User: The target is bacterial phosphoribosylglycinamide formyltransferase 2, possibly just one domain: MKIGTPLSPNATRVMLLGSGELGKEVIIALQRLGVEVIAVDRYANAPGHQVAHRSHVIDMTNSDTLLNLVKLEKPHYIVPEIEAINTDVLAQIEKSGDAIVIPTVKAVQLTMTEKVFAI

The starting design is an 83-residue minibinder: SRARAGETPRERENRSILELASAMYLYKQLAGGSRREQRRLLRIHQEASGVRFDEDELFAVIDNAGSSREFFDSMFDLIMASQ

The predicted pose of the binder on its target:
């Protein structure tokens, strides 16, 4: 199936959870690929909000709020950029196959465990 | 994105998205560690995610980038040049 342009019915949609200065750069790179980007953070007018197709201000640690946003926006990919996110919800979404979480919850957990023990 | 034999345009786009997201994650997680620690974390991430970068190329980008903008400009070029 062909990839649609942003805001078309067939667009590939990426939701970025965390939209600070690094998130802004990721969004710019994703838009160079022709991806529709939904930027999420806990405060308004985050740097990534300035360059996304849609923006949201939510508490990403609240499970119902995060899950409801994912159901509303129906992203194909979810990219967690910050740590203040409900990872149980991300694991649930990953298991259900509703979206692809990048990096996987397993990859994040393994990397953080190794970083803590590597002194 | 890098083309593989039999890879559809959708599969190529998916791989490029995965590569960009992984690059963001690696930029954050590899900061400040020794090269040995960086290599260990990279291998764990690659095994768990399935995304692979040439280590020499990746570390050259990390070492030479003076900002996240420079890092992502370089990573985007690296990702697209493999097509």
């Amino acid at each position: 199936m062909k990839i649609g342009t942003p805001l078309s019915p067939n667009a590939t949609r990426v939701m970025l959870l965390g939209s600070g200065e690094l998130g802004k750069e990721v969004i710019i790179a994703l838009q160079r690929l022709g991806v529709e980007v939904i930027a999420v953070d806990r405060y308004a007018n985050a740097p990534g909000h300035q360059v996304a197709h849609r923006s949201h201000v939510i508490d990403m640690t609240n499970s119902d709020t995060l899950l409801n946003l994912v159901k509303l926006e129906k992203p194909h990919y979810i990219v967690p950029e910050i740590e203040a996110i409900n990872t149980d919800v991300l694991a649930q979404i990953e298991k259900s196959g509703d979206a692809i979480v990048i990096p996987t919850v397993k990859a994040v957990q393994l990397t953080m465990t190794e970083k803590v023990f590597a002194i | 994105s890098r083309a593989r034999a039999g890879e559809t345009p959708r599969e190529r786009e998916n791989r490029s998205i995965l590569e960009l997201a992984s690059a963001m994650y690696l930029y954050k997680q590899l900061a400040g560690g020794s090269r040995r620690e960086q290599r260990r974390l990279l291998r764990i991430h690659q095994e768990a995610s399935g995304v692979r970068f040439d280590e020499d190329e990746l570390f050259a980008v990390i070492d030479n980038a003076g900002s996240s903008r420079e890092f992502f400009d370089s990573m985007f070029d690296l990702i697209m040049a493999s097509q």

Where does it sit?

Advisor: All structures and binding outcomes here are computational predictions, and none comes from an assay. Binder helix 1 lays I17, L20, A21 and M24 across a hydrophobic surface that includes target V26, L30, V79 and I102. Helix 2 runs beside target P103, A107, T111 and E114, while helix 4 covers target L22, E25, R32 and L33.

User: What does S68D do in binder helix 4?

Advisor: S68D is predicted to strengthen binding and is carried forward. Serine only grazes target L22 and E25, whereas the larger aspartate rests against both. A closer fit may help, though an acid beside E25 is hardly an obvious match, and contacts also shift elsewhere.

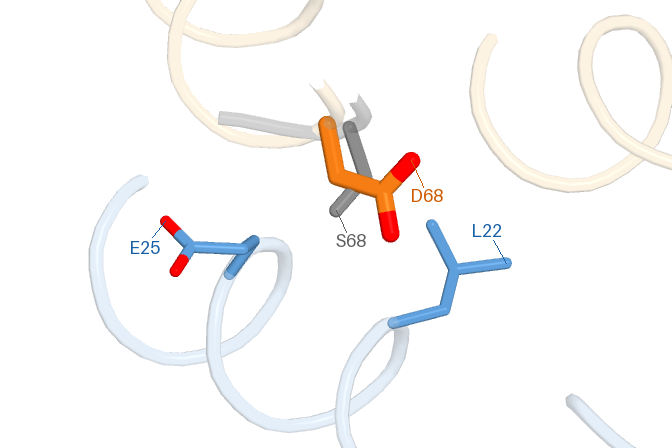
S68D beside target L22 and E25, with the old side chain gray, the new one orange and target residues blue. Here and below, any dashes link polar atoms that lie close in one sampled model; a bond that most other predictions lack is treated as absent in the text.

User: What about adding E13A, S49T and R69L?

Advisor: The modelled interaction gets weaker, so these are dropped. In helix 1, alanine 13 still touches target I3 but cannot hydrogen-bond to target T12. In helix 4, leucine 69 gives up the salt bridge to target E25. Position 49 in helix 2 stays marginal. The lost polar links are plausible causes, though neither is isolated.

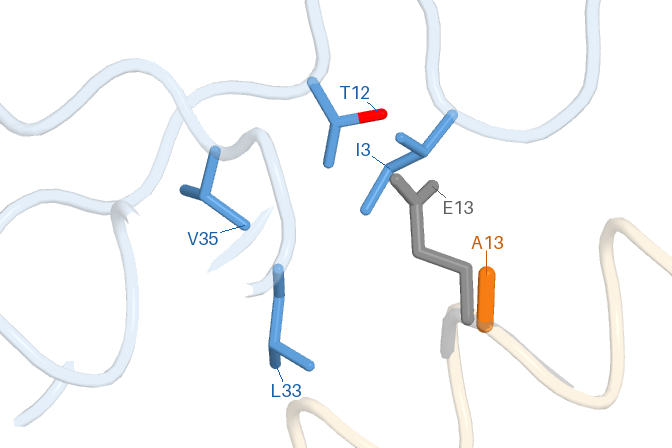
E13A with target I3, T12, L33 and V35.

User: How do M24I, Y25E and S49T fare?

Advisor: This variant is inferior by the score to the best design so far. In helix 1, methionine 24 reaches target L22, V26 and E81, while the shorter, branched isoleucine reaches only V26. Glutamate 25 loses tyrosine's contacts with target P103 and V108 and its hydrogen bond to T111. Threonine 49 remains peripheral, so thinner hydrophobic packing seems the likelier cost.

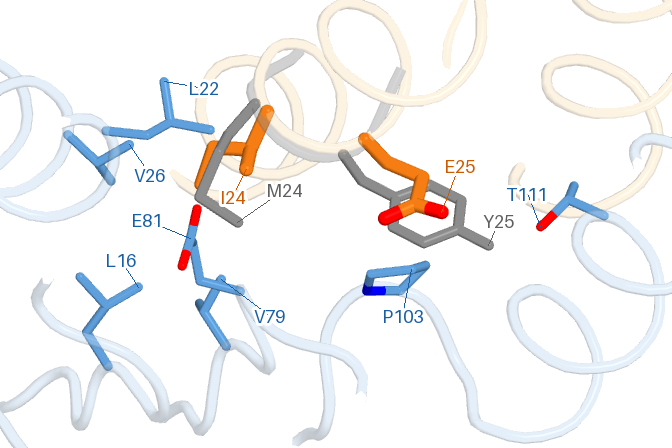
M24I and Y25E among target L22, V26, E81, P103 and T111.

User: And Y25R, L41H and R69M?

Advisor: They are predicted to destabilize the complex and are set aside. Arginine 25 trades the ring's contacts for a hydrogen bond to the backbone of target P80. In helix 2, histidine 41 keeps target E114 but loses T111 and K115, and methionine 69 cannot form the salt bridge to target E25. Any of these could contribute.

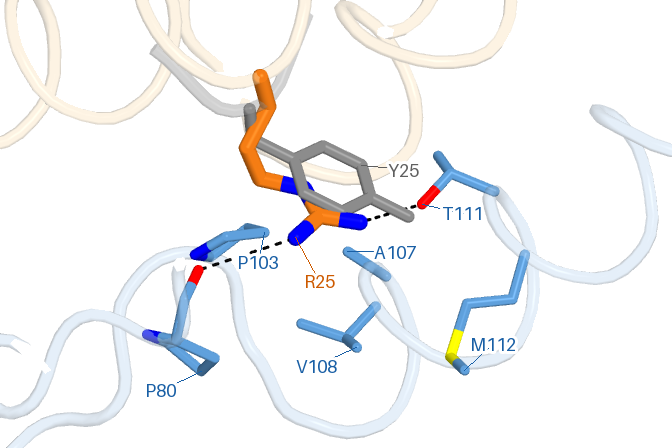
Y25R with target P80, P103, V108 and T111.

User: What happens with Q38M, D68S and F72M?

Advisor: Predicted binding becomes far weaker, and the variant is discarded. The binder docks differently: positions 68 and 72 leave the patch around target L22 and E25, with serine landing on target T104 and methionine on P103 and A107. Position 38 in helix 2 makes no lasting contact in either form. The contacts do not reveal what drives the move.

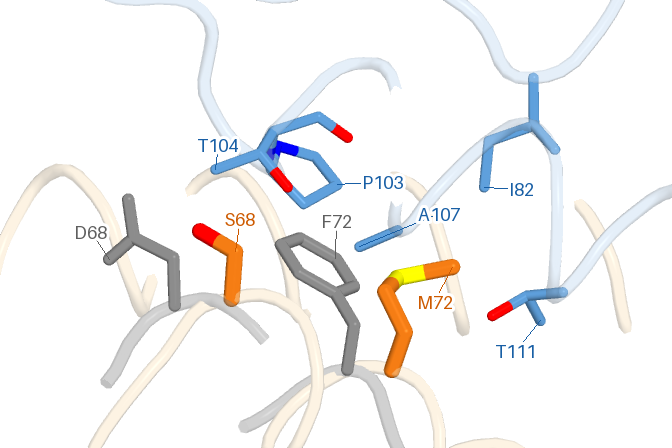
F72M and D68S near target P103, T104 and A107, with the old binder overlaid on the variant's pose.

User: What does F72M do alone?

Advisor: It leaves predicted binding about the same and is not adopted. Flexible, hydrophobic methionine covers target L22, E25 and V26 just as phenylalanine does, so the ring appears dispensable. This substitution alone does not account for the previous result.

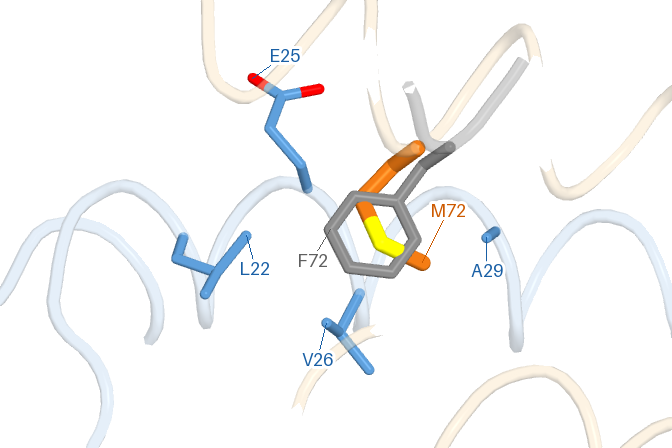
F72M against target L22, E25, V26 and A29.

User: How about E13P, L20D and Y25F, all in helix 1?

Advisor: Together they are predicted to weaken binding greatly and are rejected. Proline 13 loses the hydrogen bond to target T12, and aspartate 20 abandons leucine's contacts with target A29 and L30. The binder shifts, taking phenylalanine 25 over to target L22, V26 and V79. Proline can disturb a helix and a charge suits a greasy patch poorly, so either may be responsible.

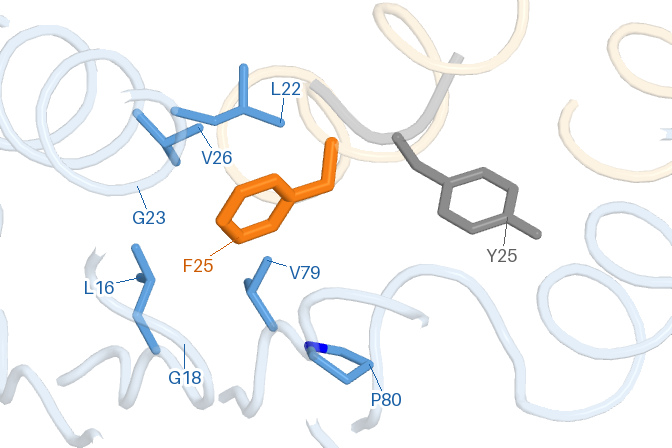
Y25F with target L16, L22, G23, V26 and V79.

User: What about Y25F, H45F and F72M?

Advisor: These are predicted to stabilize the complex, and they join S68D in the best design so far. Phenylalanine 25 keeps target P103 and V108, replacing the hydrogen bond to T111 with packing against T111 and M112. In helix 2, phenylalanine 45 settles onto target P103 and A107, which histidine only skims. Methionine 72 keeps the same neighbors. Fuller nonpolar coverage around target P103 may explain the gain, but neither new ring can be credited separately.

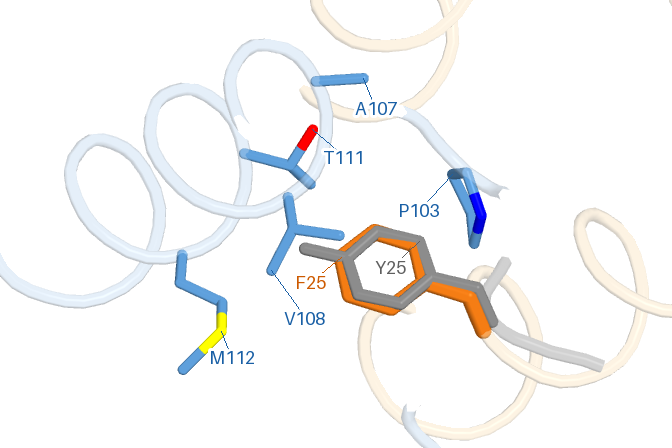
Y25F with target P103, V108, T111 and M112.

User: What does E37P do in helix 2?

Advisor: The modelled interaction gets much weaker, so glutamate stays. It merely brushes target A118, and proline has no persistent partner, yet the binder shifts and helix 1 loses contacts with target T12, V14 and L33. Proline lacks a backbone hydrogen-bond donor and may distort the helix, affecting distant parts of the interface.

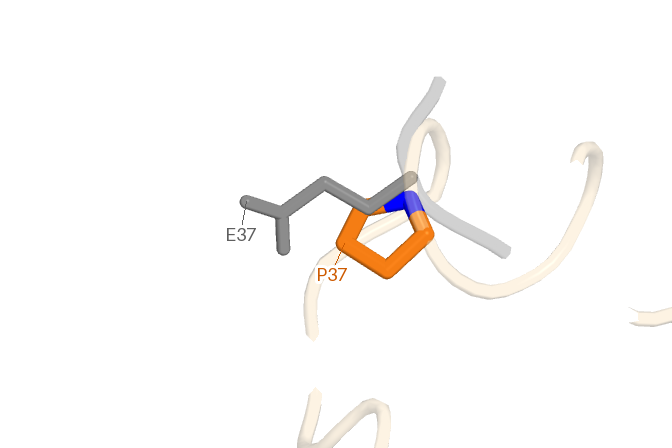
E37P with the old binder overlaid on the variant's pose and no target residue near enough to draw.

User: And E13R?

Advisor: It is about level by the score, so glutamate remains. Arginine preserves the hydrogen bond to target T12 and exchanges contact with target I3 for packing and a backbone hydrogen bond at L33. Either charge seems acceptable on a long polar side chain here.

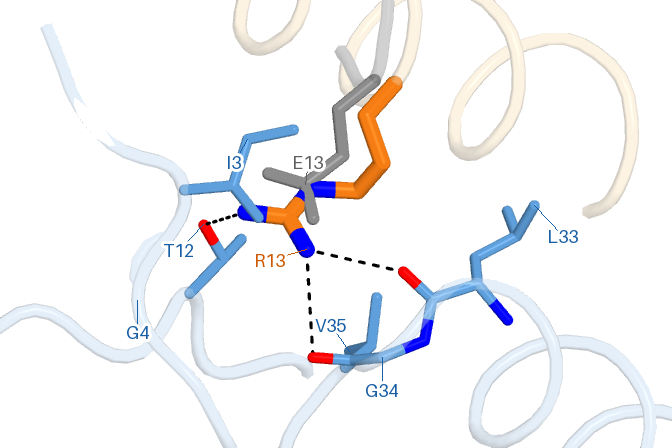
E13R near target I3, T12 and L33.

User: How do Q29V, F76D and M80Y compare?

Advisor: They are predicted to weaken binding and are left out. Valine 29 in helix 1 retains its links to target T111 and K115. In helix 4, aspartate 76 gains a salt bridge to target R32 but loses L33, while tyrosine 80 touches both. Elsewhere, salt bridges from binder K28 to target E81 and binder R69 to target E25 disappear, which may outweigh the gains.

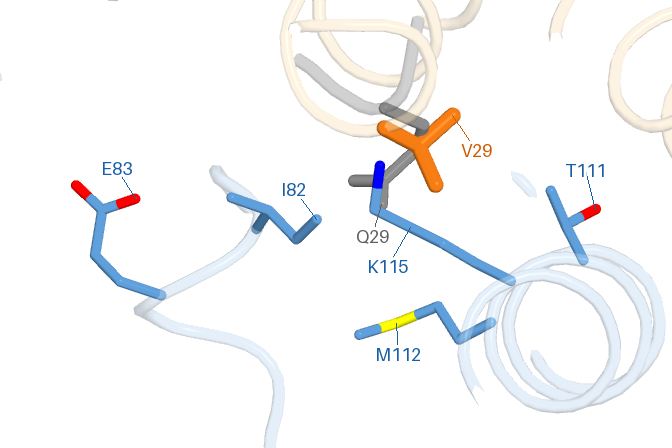
Q29V with target I82, T111, M112 and K115.

User: What about A5E, N14D and F25Y?

Advisor: The modelled interaction is essentially unchanged, and none is kept. Loop position 5 stays clear of the target, and aspartate 14 in helix 1 maintains the hydrogen bond to target Y77. Tyrosine 25 recovers its hydrogen bond to target T111 while losing M112, suggesting that either ring can serve.

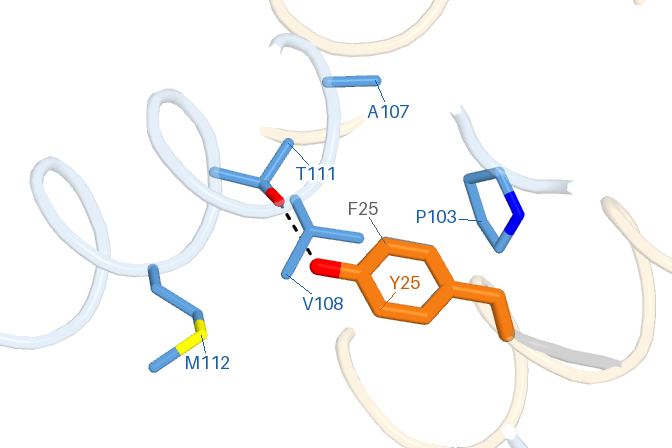
F25Y beside target P103, V108, T111 and M112.

User: What comes of L20I, R40G and D73N?

Advisor: Predicted stability is about the same, so the best design so far stands. Isoleucine 20 keeps target A29 and L33 and adds L30. Glycine 40 in helix 2 removes a salt bridge to target E114, and position 73 in helix 4 still scarcely reaches target R32. That bridge may matter little, or the effects may cancel.

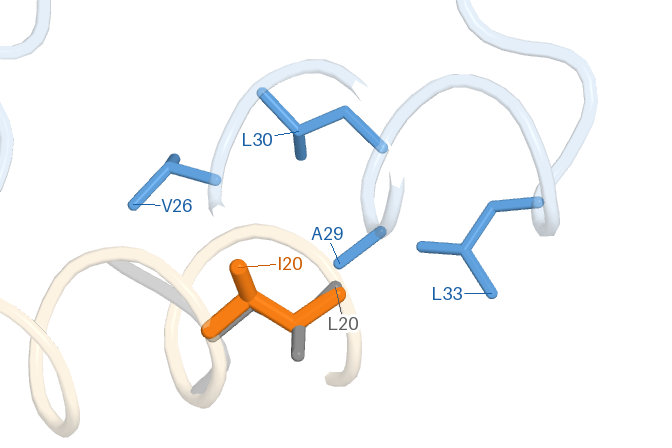
L20I with target V26, A29, L30 and L33.

User: And R10Q in helix 1?

Advisor: It makes no appreciable difference to predicted binding and is not retained. Glutamine loses arginine's contacts with target M1 and I3 but still hydrogen-bonds to T12, so that extra packing appears to contribute little.

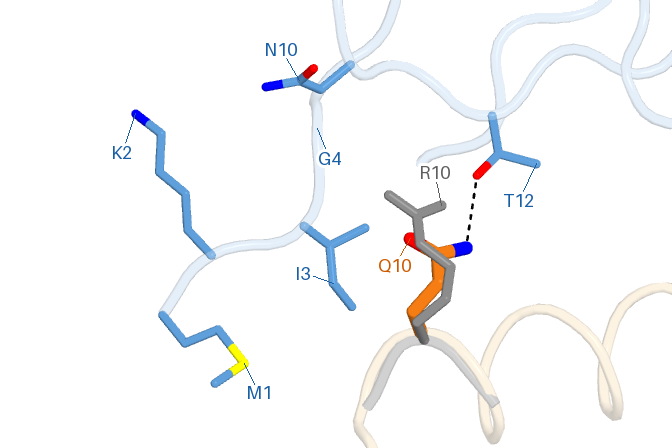
R10Q near target M1, I3 and T12.

User: How does the variant with N14G, E37D and F45Y do?

Advisor: It roughly ties by the score and is not carried forward. Glycine 14 loses the hydrogen bond to target Y77, and aspartate 37 remains at the fringe near target A118. Tyrosine 45 covers target P103 and A107 as phenylalanine does, suggesting room for a hydroxyl.

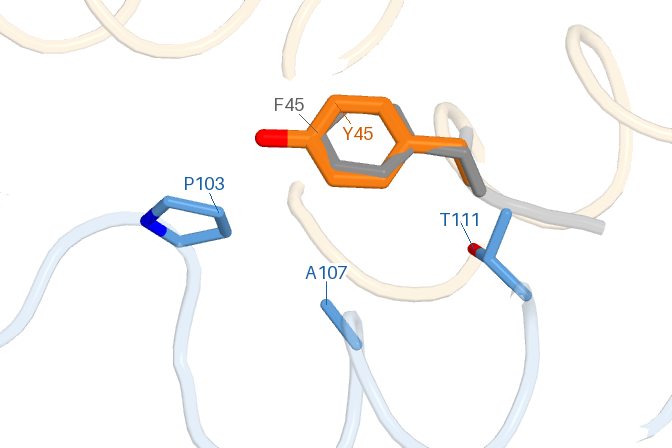
F45Y against target P103, A107 and T111.

User: What about L18M in helix 1?

Advisor: Predicted binding holds steady, so leucine stays. Both side chains lie against target I102, as might be expected of hydrophobic residues of similar size.

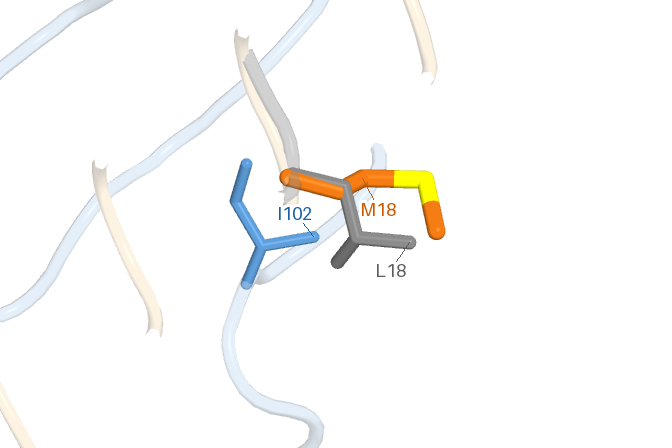
L18M beside target I102.

User: What do R10L, K28V and F76H do?

Advisor: They are predicted to destabilize the complex and are not kept. In helix 1, valine 28 loses all of lysine's contacts, including its salt bridge and backbone hydrogen bond to target E81. The binder sits differently: position 10 moves from target M1, I3 and T12 to A118, and position 76 from target A29, R32 and L33 to F117. Losing the lysine may remove an anchor, but the three effects cannot be separated.

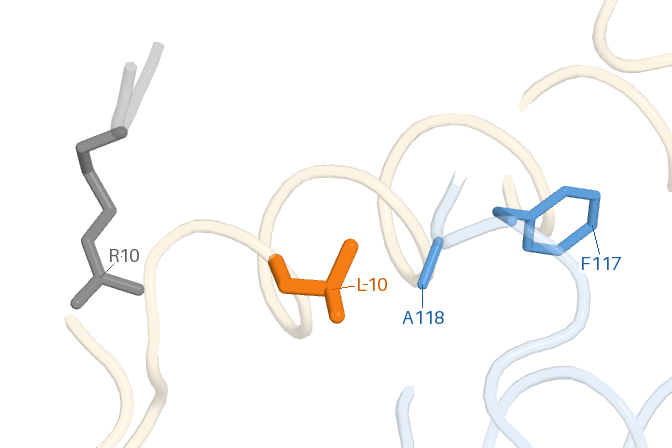
R10L near target F117 and A118, with the old binder overlaid on the variant's pose.

User: Which design is best overall?

Advisor: The one carrying Y25F, H45F, S68D and F72M, which is far superior to the start by the score and has a confidently predicted interface.

Its sequence is: SRARAGETPRERENRSILELASAMFLYKQLAGGSRREQRRLLRIFQEASGVRFDEDELFAVIDNAGSDREFMDSMFDLIMASQ

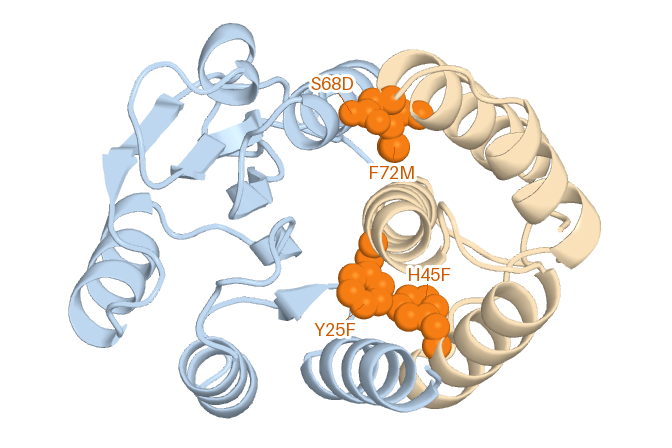
The whole final complex, with the target pale blue, the binder pale orange and side chains that differ from the start as orange spheres.

User: What does this target want from a binder?

Advisor: The predictions favor a hydrophobic face on helix 1, built from binder I17, L18, L20, A21 and M24, with methionine tolerated at 18 and apparently isoleucine at 20. They favor phenylalanine or tyrosine at binder positions 25 and 45, over the surface around target P103. On helix 4, they favor aspartate at 68 and phenylalanine or methionine at 72, near target L22, with binder F76 covering target A29, R32 and L33.

Around this core, the favored designs pair binder K28 with target E81 and binder R69 with target E25, and offer target T12 hydrogen bonds from positions 10 and 13. Binder positions 14 and 40 seem more forgiving.

The predictions argue against proline at binder position 37. They also disfavor variants with proline at 13, a charge at 20, 25 or 76, isoleucine at 24, or loss of the basic residue at 28 or 69, although each of those warnings rests on substitutions made in combination.